# Nanobody variants against bacterial riboflavin synthase

This site on bacterial riboflavin synthase is built largely from β-strands, with greasy and charged side chains lying close together. The chemical problem for a binder was to cover the nonpolar surface without stripping water from polar groups and leaving them unpartnered.

Target, possibly a single domain of the enzyme: MDKIFTGVVQGTALILKIEENNDHLIHIVQFPEELLTGLAIGDSVSYNGCCLTVAAIDNSHVGFYLFTDTLLKTALGRLAAGDKVNIERVAA

Starting binder, a 116-residue nanobody (VHH): EVQLVESGGGLVQAGGSLRLSCAASGSISSFFIMGWYRQAPGKQRVVVASIFIGDGTIYSNSVKGRFTISRDNAKNTVYLQMNSLKPEDTAVYYCWLYDSADNDYWGQGTQVTVSS

A model of the two together, with the target as the first chain:
């Protein structure tokens, strides 16, 4: 029996709001419906190629924390509200 | 329409405690994230504590272990318990709410002054 990940889901999401201080960023992102099915707080997603953990979900809104080490190692710190990001996840 | 009113600020000795309250005129059960910001004289306003709709919290490193954010939906109120206060915590503290319709709401601010 082949093990196939037929549940890989990908798409783009829209950054609605970024809150920032010296220690971290908070991204509030609008996901399309196909990326929301089965998504839960604590799940990992690829966010422009970087692994982030879902911190909050309500309706189409998904929240992420971006900590200093992630911002130093990636280009995520250059994103702004209104930017689109590539999302990949495994759907059950 | 939501209006936010902060209270609980004042003058306190270093090492003391204060509890800030933020009362909402509408229901806070529809918020996505709420938070407490502070602005010291001549500095930009920065977030010190946030709470998401799912009760996930995050704190700035400068207040972690000393401050606790919480909410009471029955009273439409969010709190900031501030312990072990330092002179560096002196600022105007603002309550903030972001709802699922992408509206921001800000309180008027409450002054916290910590004397040595």
């Amino acid at each position: 029996m082949d093990k196939i990940f037929t549940g890989v889901v990908q798409g783009t999401a829209l950054i609605l709001k970024i809150e920032e201080n010296n220690d971290h960023l908070i991204h509030i992102v609008q996901f399309p419906e196909e990326l929301l099915t089965g998504l839960a707080i604590g799940d990992s997603v690829s966010y422009n190629g970087c692994c982030l953990t879902v911190a909050a979900i309500d309706n189409s809104h998904v929240g992420f924390y971006l900590f200093t080490d992630t911002l130093l190692k990636t280009a995520l710190g250059r994103l702004a509200a209104g930017d689109k990001v590539n999302i990949e996840r495994v759907a059950a | 329409e939501v209006q936010l009113v902060e209270s609980g600020g004042g003058l306190v000795q270093a090492g003391g405690s204060l509890r800030l309250s933020c009362a909402a005129s509408g229901s806070i059960s529809s918020f996505f994230i709420m938070g407490w910001y502070r602005q010291a004289p001549g500095k930009q306003r920065v977030v010190v504590a946030s709470i998401f709709i799912g009760d996930g919290t995050i704190y700035s490193n400068s207040v972690k272990g000393r401050f606790t954010i919480s909410r009471d939906n029955a009273k439409n109120t969010v709190y900031l318990q501030m312990n072990s206060l330092k002179p560096e915590d002196t600022a105007v503290y603002y309550c903030w709410l972001y709802d699922s319709a992408d509206n921001d709401y800000w309180g008027q601010g409450t002054q916290v002054t910590v004397s040595s």

All structures and outcomes here were computed, and none was measured. Residues are numbered sequentially along each chain, not by an antibody scheme. Every mutation was made in the binder, and each variant was compared with its parent, the best design up to that point.

1. Evaluated F52K in CDR2. This variant was predicted to bind far more weakly than the parent. Binder F52 had covered target I26, A55, A56, G63 and Y65, a mostly nonpolar patch whose small residues leave room for a ring. The lysine variant could not be placed reliably, so its contacts were unknown. A flexible, charged chain was probably a poor substitute on this surface. F52 stayed.

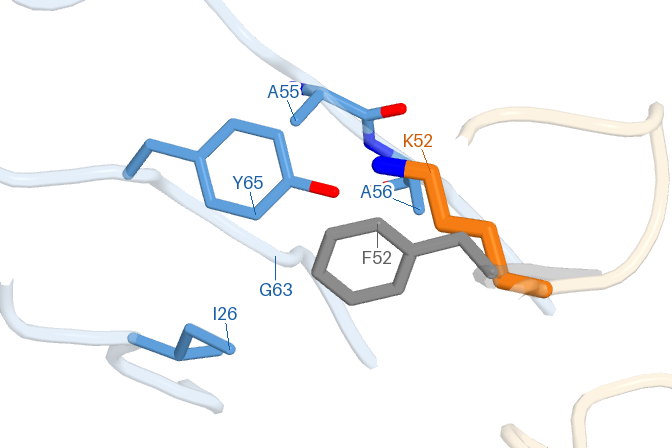
F52K laid onto the parent's pose near target I26, A55, A56, G63 and Y65, with the old side chain gray, the new one orange and target residues blue. Only one of the repeated predictions is pictured each time, with dashes for its possible hydrogen bonds; the text counts only contacts that most of the models share.

2. The F32H variant, altered in CDR1, was expected to bind much less avidly than the parent. Binder F32 had lain against target I28, A56, I57, D58, H61, V62 and G63. No dependable binding mode emerged with histidine. Its ring is smaller and more polar, which suggested that this position needed hydrophobic bulk as well as flatness. F32 was kept.

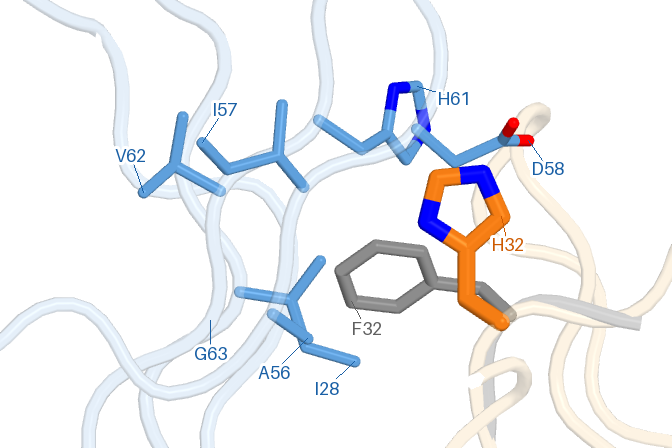
F32H superimposed on the parent's pose, with target I28, A56, I57, D58, H61, V62 and G63.

3. G54Q in CDR2: a better binder by prediction. Binder G54 had made no persistent contact. Glutamine reached target I41 and hydrogen-bonded to the backbone of target I57, plausibly because it combines a nonpolar stem with an amide tip. Elsewhere, binder V47 gained contact with target E20, and binder D104 with target K17. This variant became the parent.

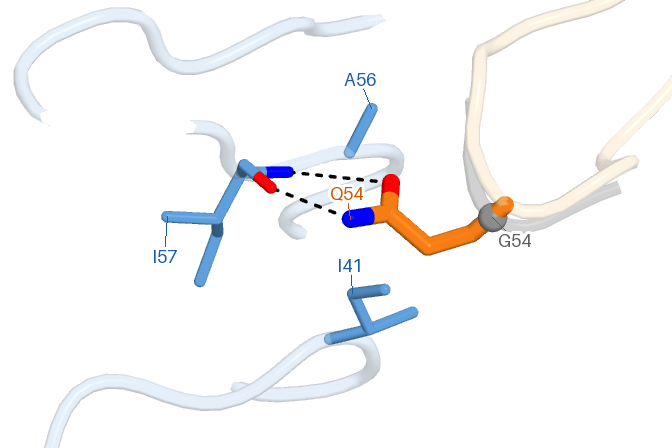
G54Q beside target I41, A56 and I57.

4. When S100T was introduced into CDR3, predicted binding held roughly steady. Binder S100 had hydrogen-bonded to target D58. Threonine instead rested against target D58 and H61, with its backbone hydrogen-bonded to H61, while binder D104 lost its close packing with target K17. The gains and losses appeared to cancel, and the parent kept serine.

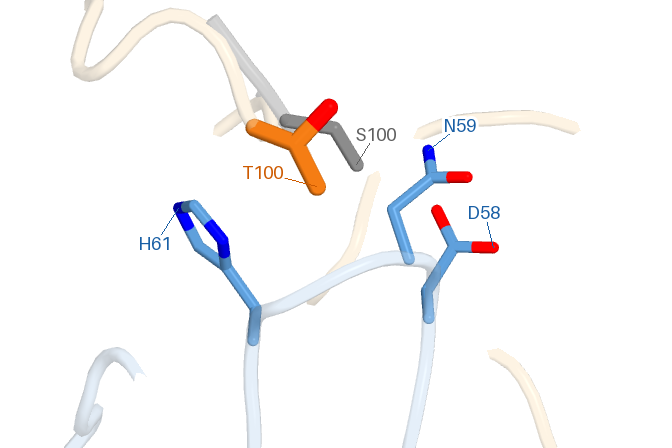
S100T with target D58, N59 and H61.

5. Evaluated I33W in CDR1. Modelled binding was far weaker than the parent's. Binder I33 had contacted target I26, and tryptophan spread across target K17, E19, I26 and I28. Binder S100 gained a backbone hydrogen bond to target H61, but binder F32 lost target V62 and G63, and binder V47 lost target E20. The bulky indole probably made its contacts at the cost of unseating F32. The mutation was dropped.

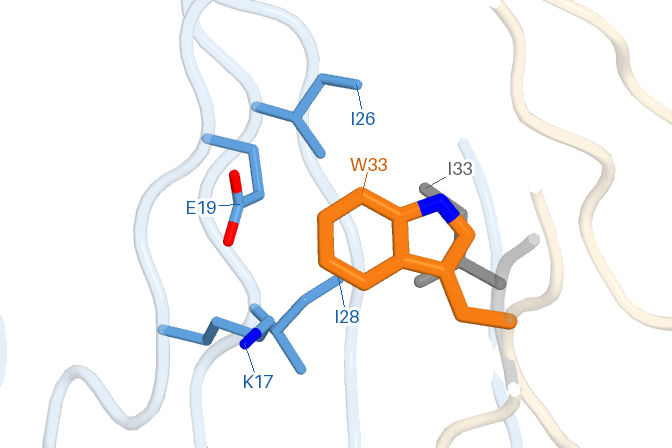
I33W among target K17, E19, I26 and I28.

6. The Y98I variant, altered in CDR3, was predicted to bind far less avidly than the parent. Binder Y98 had rested on target K17 and I28, where a flat ring could cover both the lysine's hydrocarbon stem and the isoleucine. The variant's placement was too uncertain to read contacts from. A shorter, branched side chain may have been unable to span the two. Y98 remained.

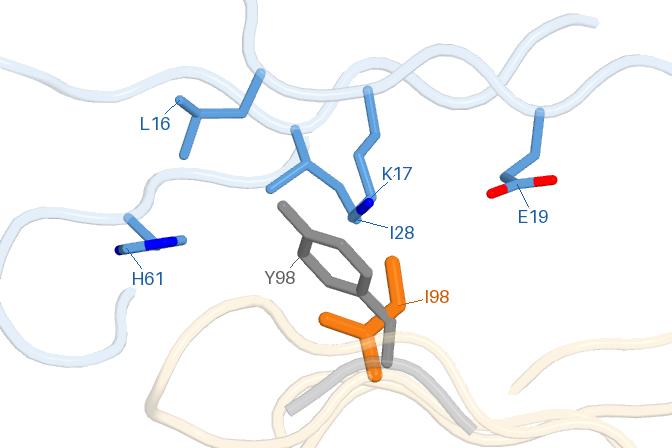
Y98I with target L16, K17, E19, I28 and H61.

7. I33T: a much worse binder, as computed. Binder I33's contact with target I26 had been purely hydrophobic, and the threonine variant yielded no trustworthy complex. Threonine keeps the β-branch but is shorter and carries a hydroxyl. Together with I33W, this suggested that position 33 needed a nonpolar side chain of closely matched size. Isoleucine was retained.

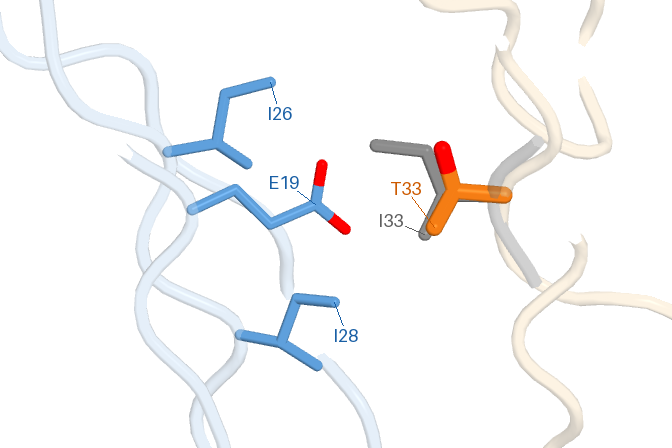
I33T near target E19, I26 and I28.

8. When G56V was introduced into CDR2, predicted binding improved. Binder G56 had only grazed target Y65, whereas valine sat against target A55. Binder S100 also gained a backbone hydrogen bond to target H61. Some contacts disappeared: binder V47 with target E20, binder F52 with target Y65, and the packing of binder D104 against target K17. Covering the alanine, and perhaps restraining a flexible loop, apparently outweighed these losses. G54Q/G56V became the parent.

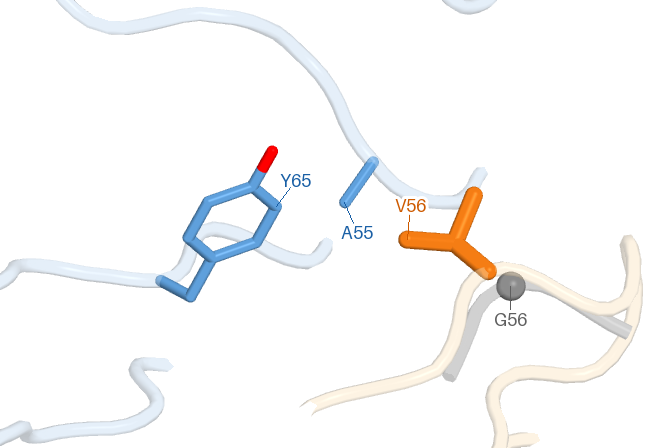
G56V next to target A55 and Y65.

9. Evaluated S100T on this new parent. The variant was computed to bind about as strongly as the parent. Binder S100 already touched target H61 and hydrogen-bonded to it through the backbone. Threonine preserved both interactions and exchanged the hydrogen bond to target D58 for van der Waals contact. That hydrogen bond again seemed replaceable. Serine stayed.

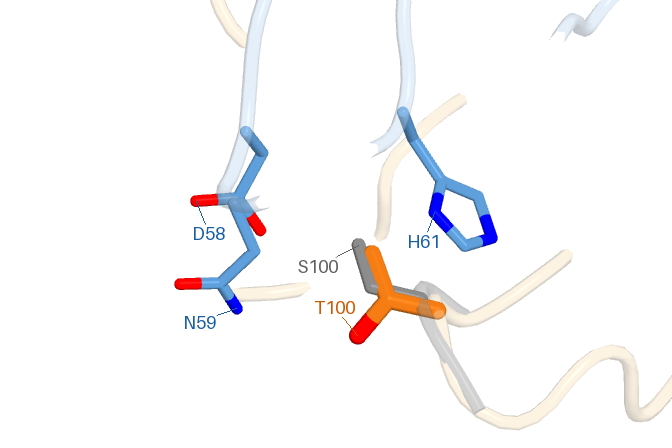
S100T in the G54Q/G56V background, with target D58, N59 and H61.

10. The V56I variant was expected to bind about as well as the parent. Valine and isoleucine both contacted target A55, and the extra carbon found no new partner. Either β-branched side chain seemed sufficient to cover the alanine, and V56 was kept.

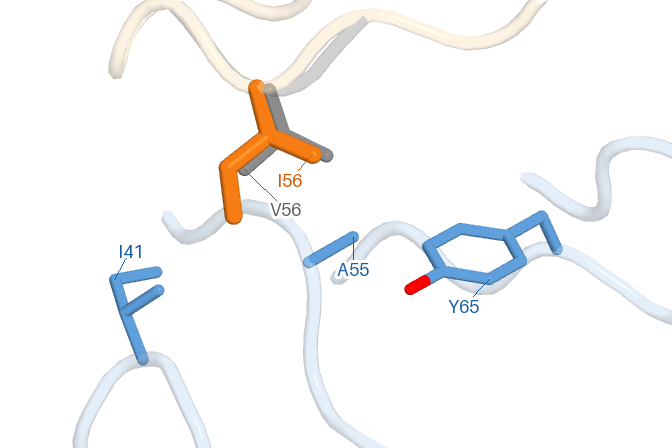
V56I with target I41, A55 and Y65.

11. I53Y in CDR2: a far worse predicted binder. Binder I53 had leaned on target D58, but tyrosine lost that contact and only brushed target I57. Binder Q54 gained contact with target A56, and binder N61 a hydrogen bond to target D23. The ring may have fitted poorly where the compact isoleucine had sat, although these modest changes did not explain so large a drop. The parent was unchanged.

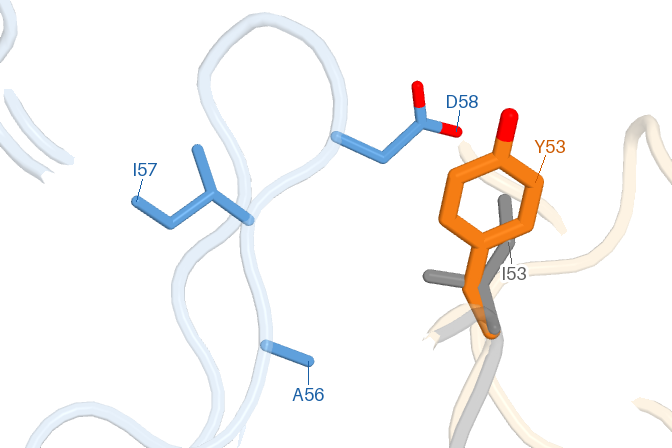
I53Y beside target A56, I57 and D58.

12. When S30H was introduced into CDR1, modelled binding stayed about level. Both serine and histidine made only glancing contact with target D58. The position lay at the rim of the interface, where a larger polar side chain presumably remained in water. It was not carried forward.

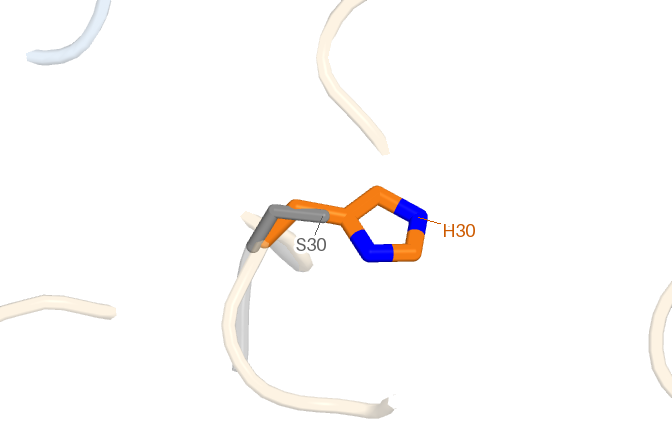
S30H, with no target residue close enough to be drawn.

13. Evaluated W96L in CDR3. This variant was predicted to bind more weakly than the parent. Binder W96 had lain against target K17 and E19, which leucine scarcely reached. A broad indole can cover the hydrocarbon portions of charged side chains while leaving their tips in water, and losing that coverage probably accounted for the decline. W96 stayed.

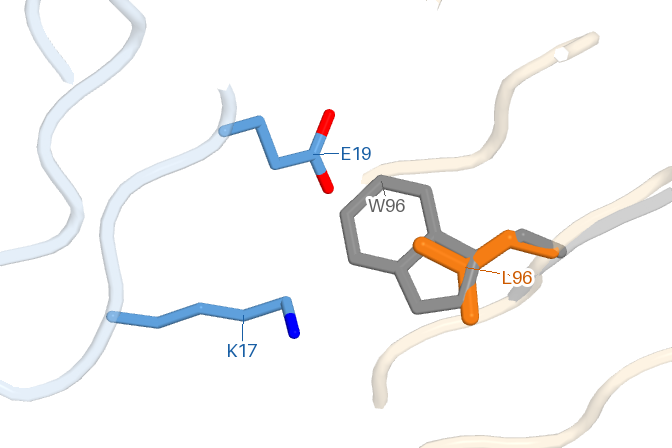
W96L with target K17 and E19.

14. The I58G variant, altered in CDR2, was predicted to bind more avidly than the parent. Binder I58 had pressed against target H24 and Y65. Glycine gave up that packing and made a backbone hydrogen bond to Y65. Binder S50 also gained a hydrogen bond to target Y65, and binder V47 gained contacts with target E20 and I26. The isoleucine may have been holding the surfaces apart, so that removing it let neighboring groups engage. G54Q/G56V/I58G became the parent.

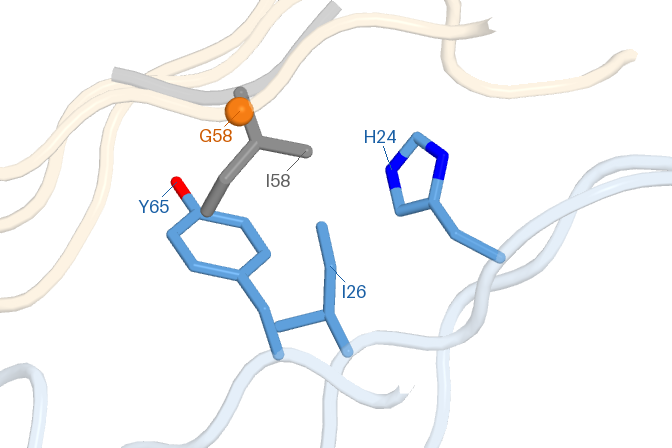
I58G near target H24, I26 and Y65.

15. V56P: a worse binder, as modelled. In this parent, binder V56 touched target A55 and Y65 and made a backbone hydrogen bond to Y65. Proline kept the A55 contact and the hydrogen bond but no longer lay against the tyrosine. Binder Q54 gained contact with target A56, while binder D104 came close to the like-charged target E19. Lost packing, repulsion or proline's constrained backbone could each have contributed. Valine was retained.

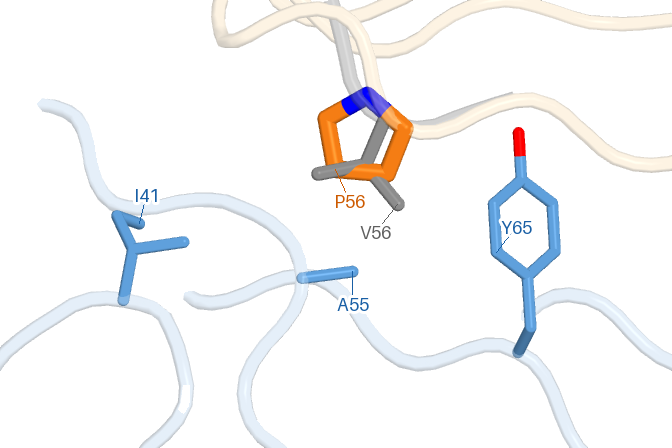
V56P with target I41, A55 and Y65.

16. When Q54M was introduced, predicted binding declined. Methionine preserved the contact with target I41 but lost the hydrogen bond that binder Q54 had made to the backbone of target I57. Since the side chains are of similar length, the comparison pointed to the amide as an important part of glutamine's advantage. Q54 stayed.

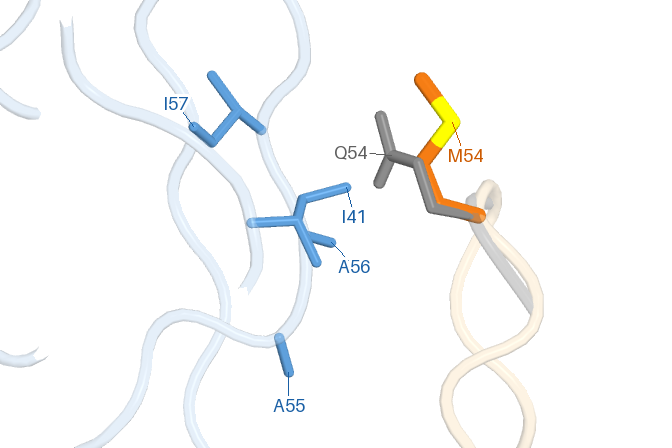
Q54M beside target I41, A55, A56 and I57.

17. Evaluated S50L in CDR2. Computed binding was much weaker than the parent's. Binder S50 had hydrogen-bonded to target Y65 through both side chain and backbone. Leucine lost these bonds and contacted target I26, which binder I33 and V47 no longer touched. Binder I33 shifted to target I28, V47 also lost target E20, and binder D104 approached the like charge of target E19. A new backbone hydrogen bond from binder Y59 to target Y65 did not compensate. Leucine appeared to crowd out its neighbors as well as removing a useful hydroxyl, and S50 was kept.

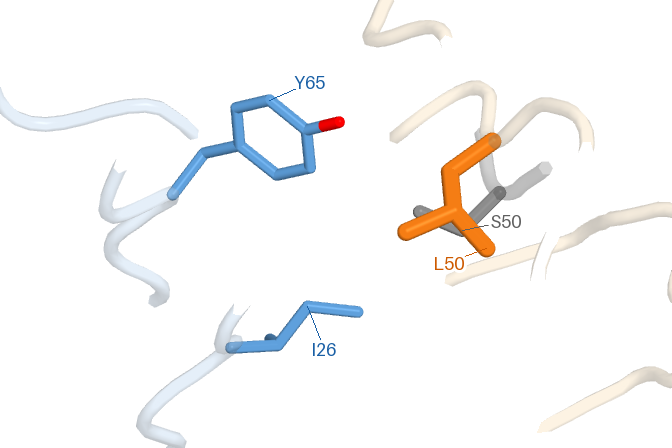
S50L with target I26 and Y65.

18. The S30H variant of the current parent was expected to bind about as well as that parent. As before, either residue merely skimmed target D58. The change in CDR2 had apparently given this peripheral position no new role, and serine remained.

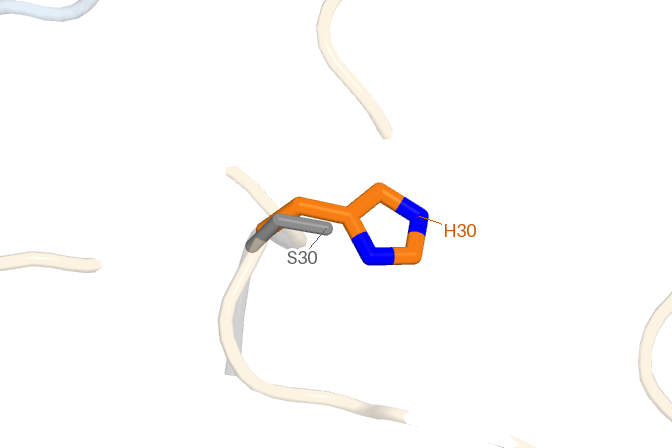
S30H in the G54Q/G56V/I58G background, with no target residue near enough to show.

19. D102N in CDR3: essentially no change in predicted binding. Aspartate and asparagine both hydrogen-bonded to target H61, which suggested that the interaction needed a polar partner but not a negative charge. The parent kept D102.

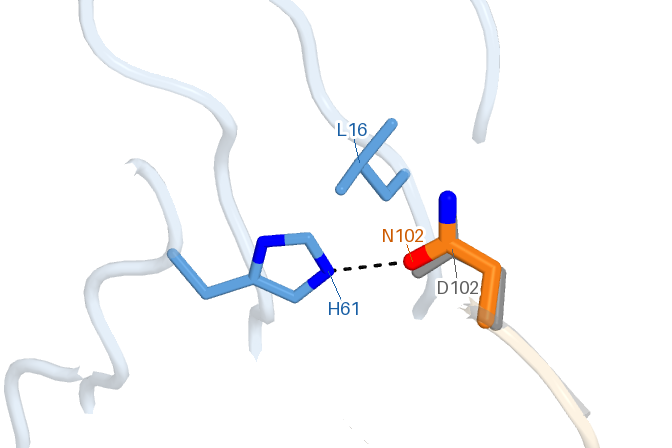
D102N near target L16 and H61.

The best design overall was G54Q/G56V/I58G, with all three mutations in CDR2. It was predicted to bind far better than the starting nanobody, and its interface was modelled with confidence.

Final sequence: EVQLVESGGGLVQAGGSLRLSCAASGSISSFFIMGWYRQAPGKQRVVVASIFIQDVTGYSNSVKGRFTISRDNAKNTVYLQMNSLKPEDTAVYYCWLYDSADNDYWGQGTQVTVSS

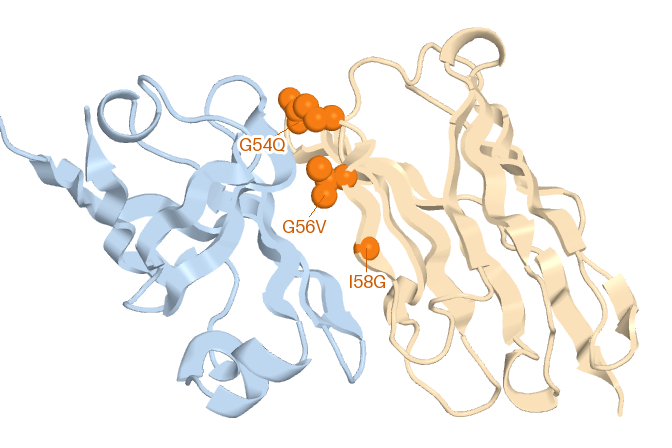
The whole final complex, with the target pale blue, the binder pale orange and side chains that differ from the start shown as orange spheres.

The predictions favored a hydrophobic core on the target's strands. Binder F32 covered target I28 and the surface around V62 and G63, binder F52 covered target I26, A55 and A56, and binder I33 fitted against target I26. Aromatic rings at binder 96 and 98 lay over target K17, with E19 and I28 on either side, and isoleucine was preferred to tyrosine at binder 53.

Around this core, the models favored glutamine at binder 54 to reach the backbone of target I57, and valine or isoleucine at 56 to cover target A55. Small residues, serine at binder 50 and glycine at 58, allowed hydrogen bonding to target Y65. Binder 30, 100 and 102 tolerated the polar substitutions tried. The final model also held framework hydrogen bonds from binder Y37, V47 and N61 to target E19, E20, N21 and D23, and a salt bridge from binder D104 to target K17, though none of these binder residues was mutated.

The predictions argued against charge or polarity at binder 32, 33 and 52, aliphatic replacements for the rings at 96 and 98, proline at 56 and loss of the amide at 54. They also disfavored extra bulk at 33, 50, 53 and 58, even where the larger side chain made contacts of its own.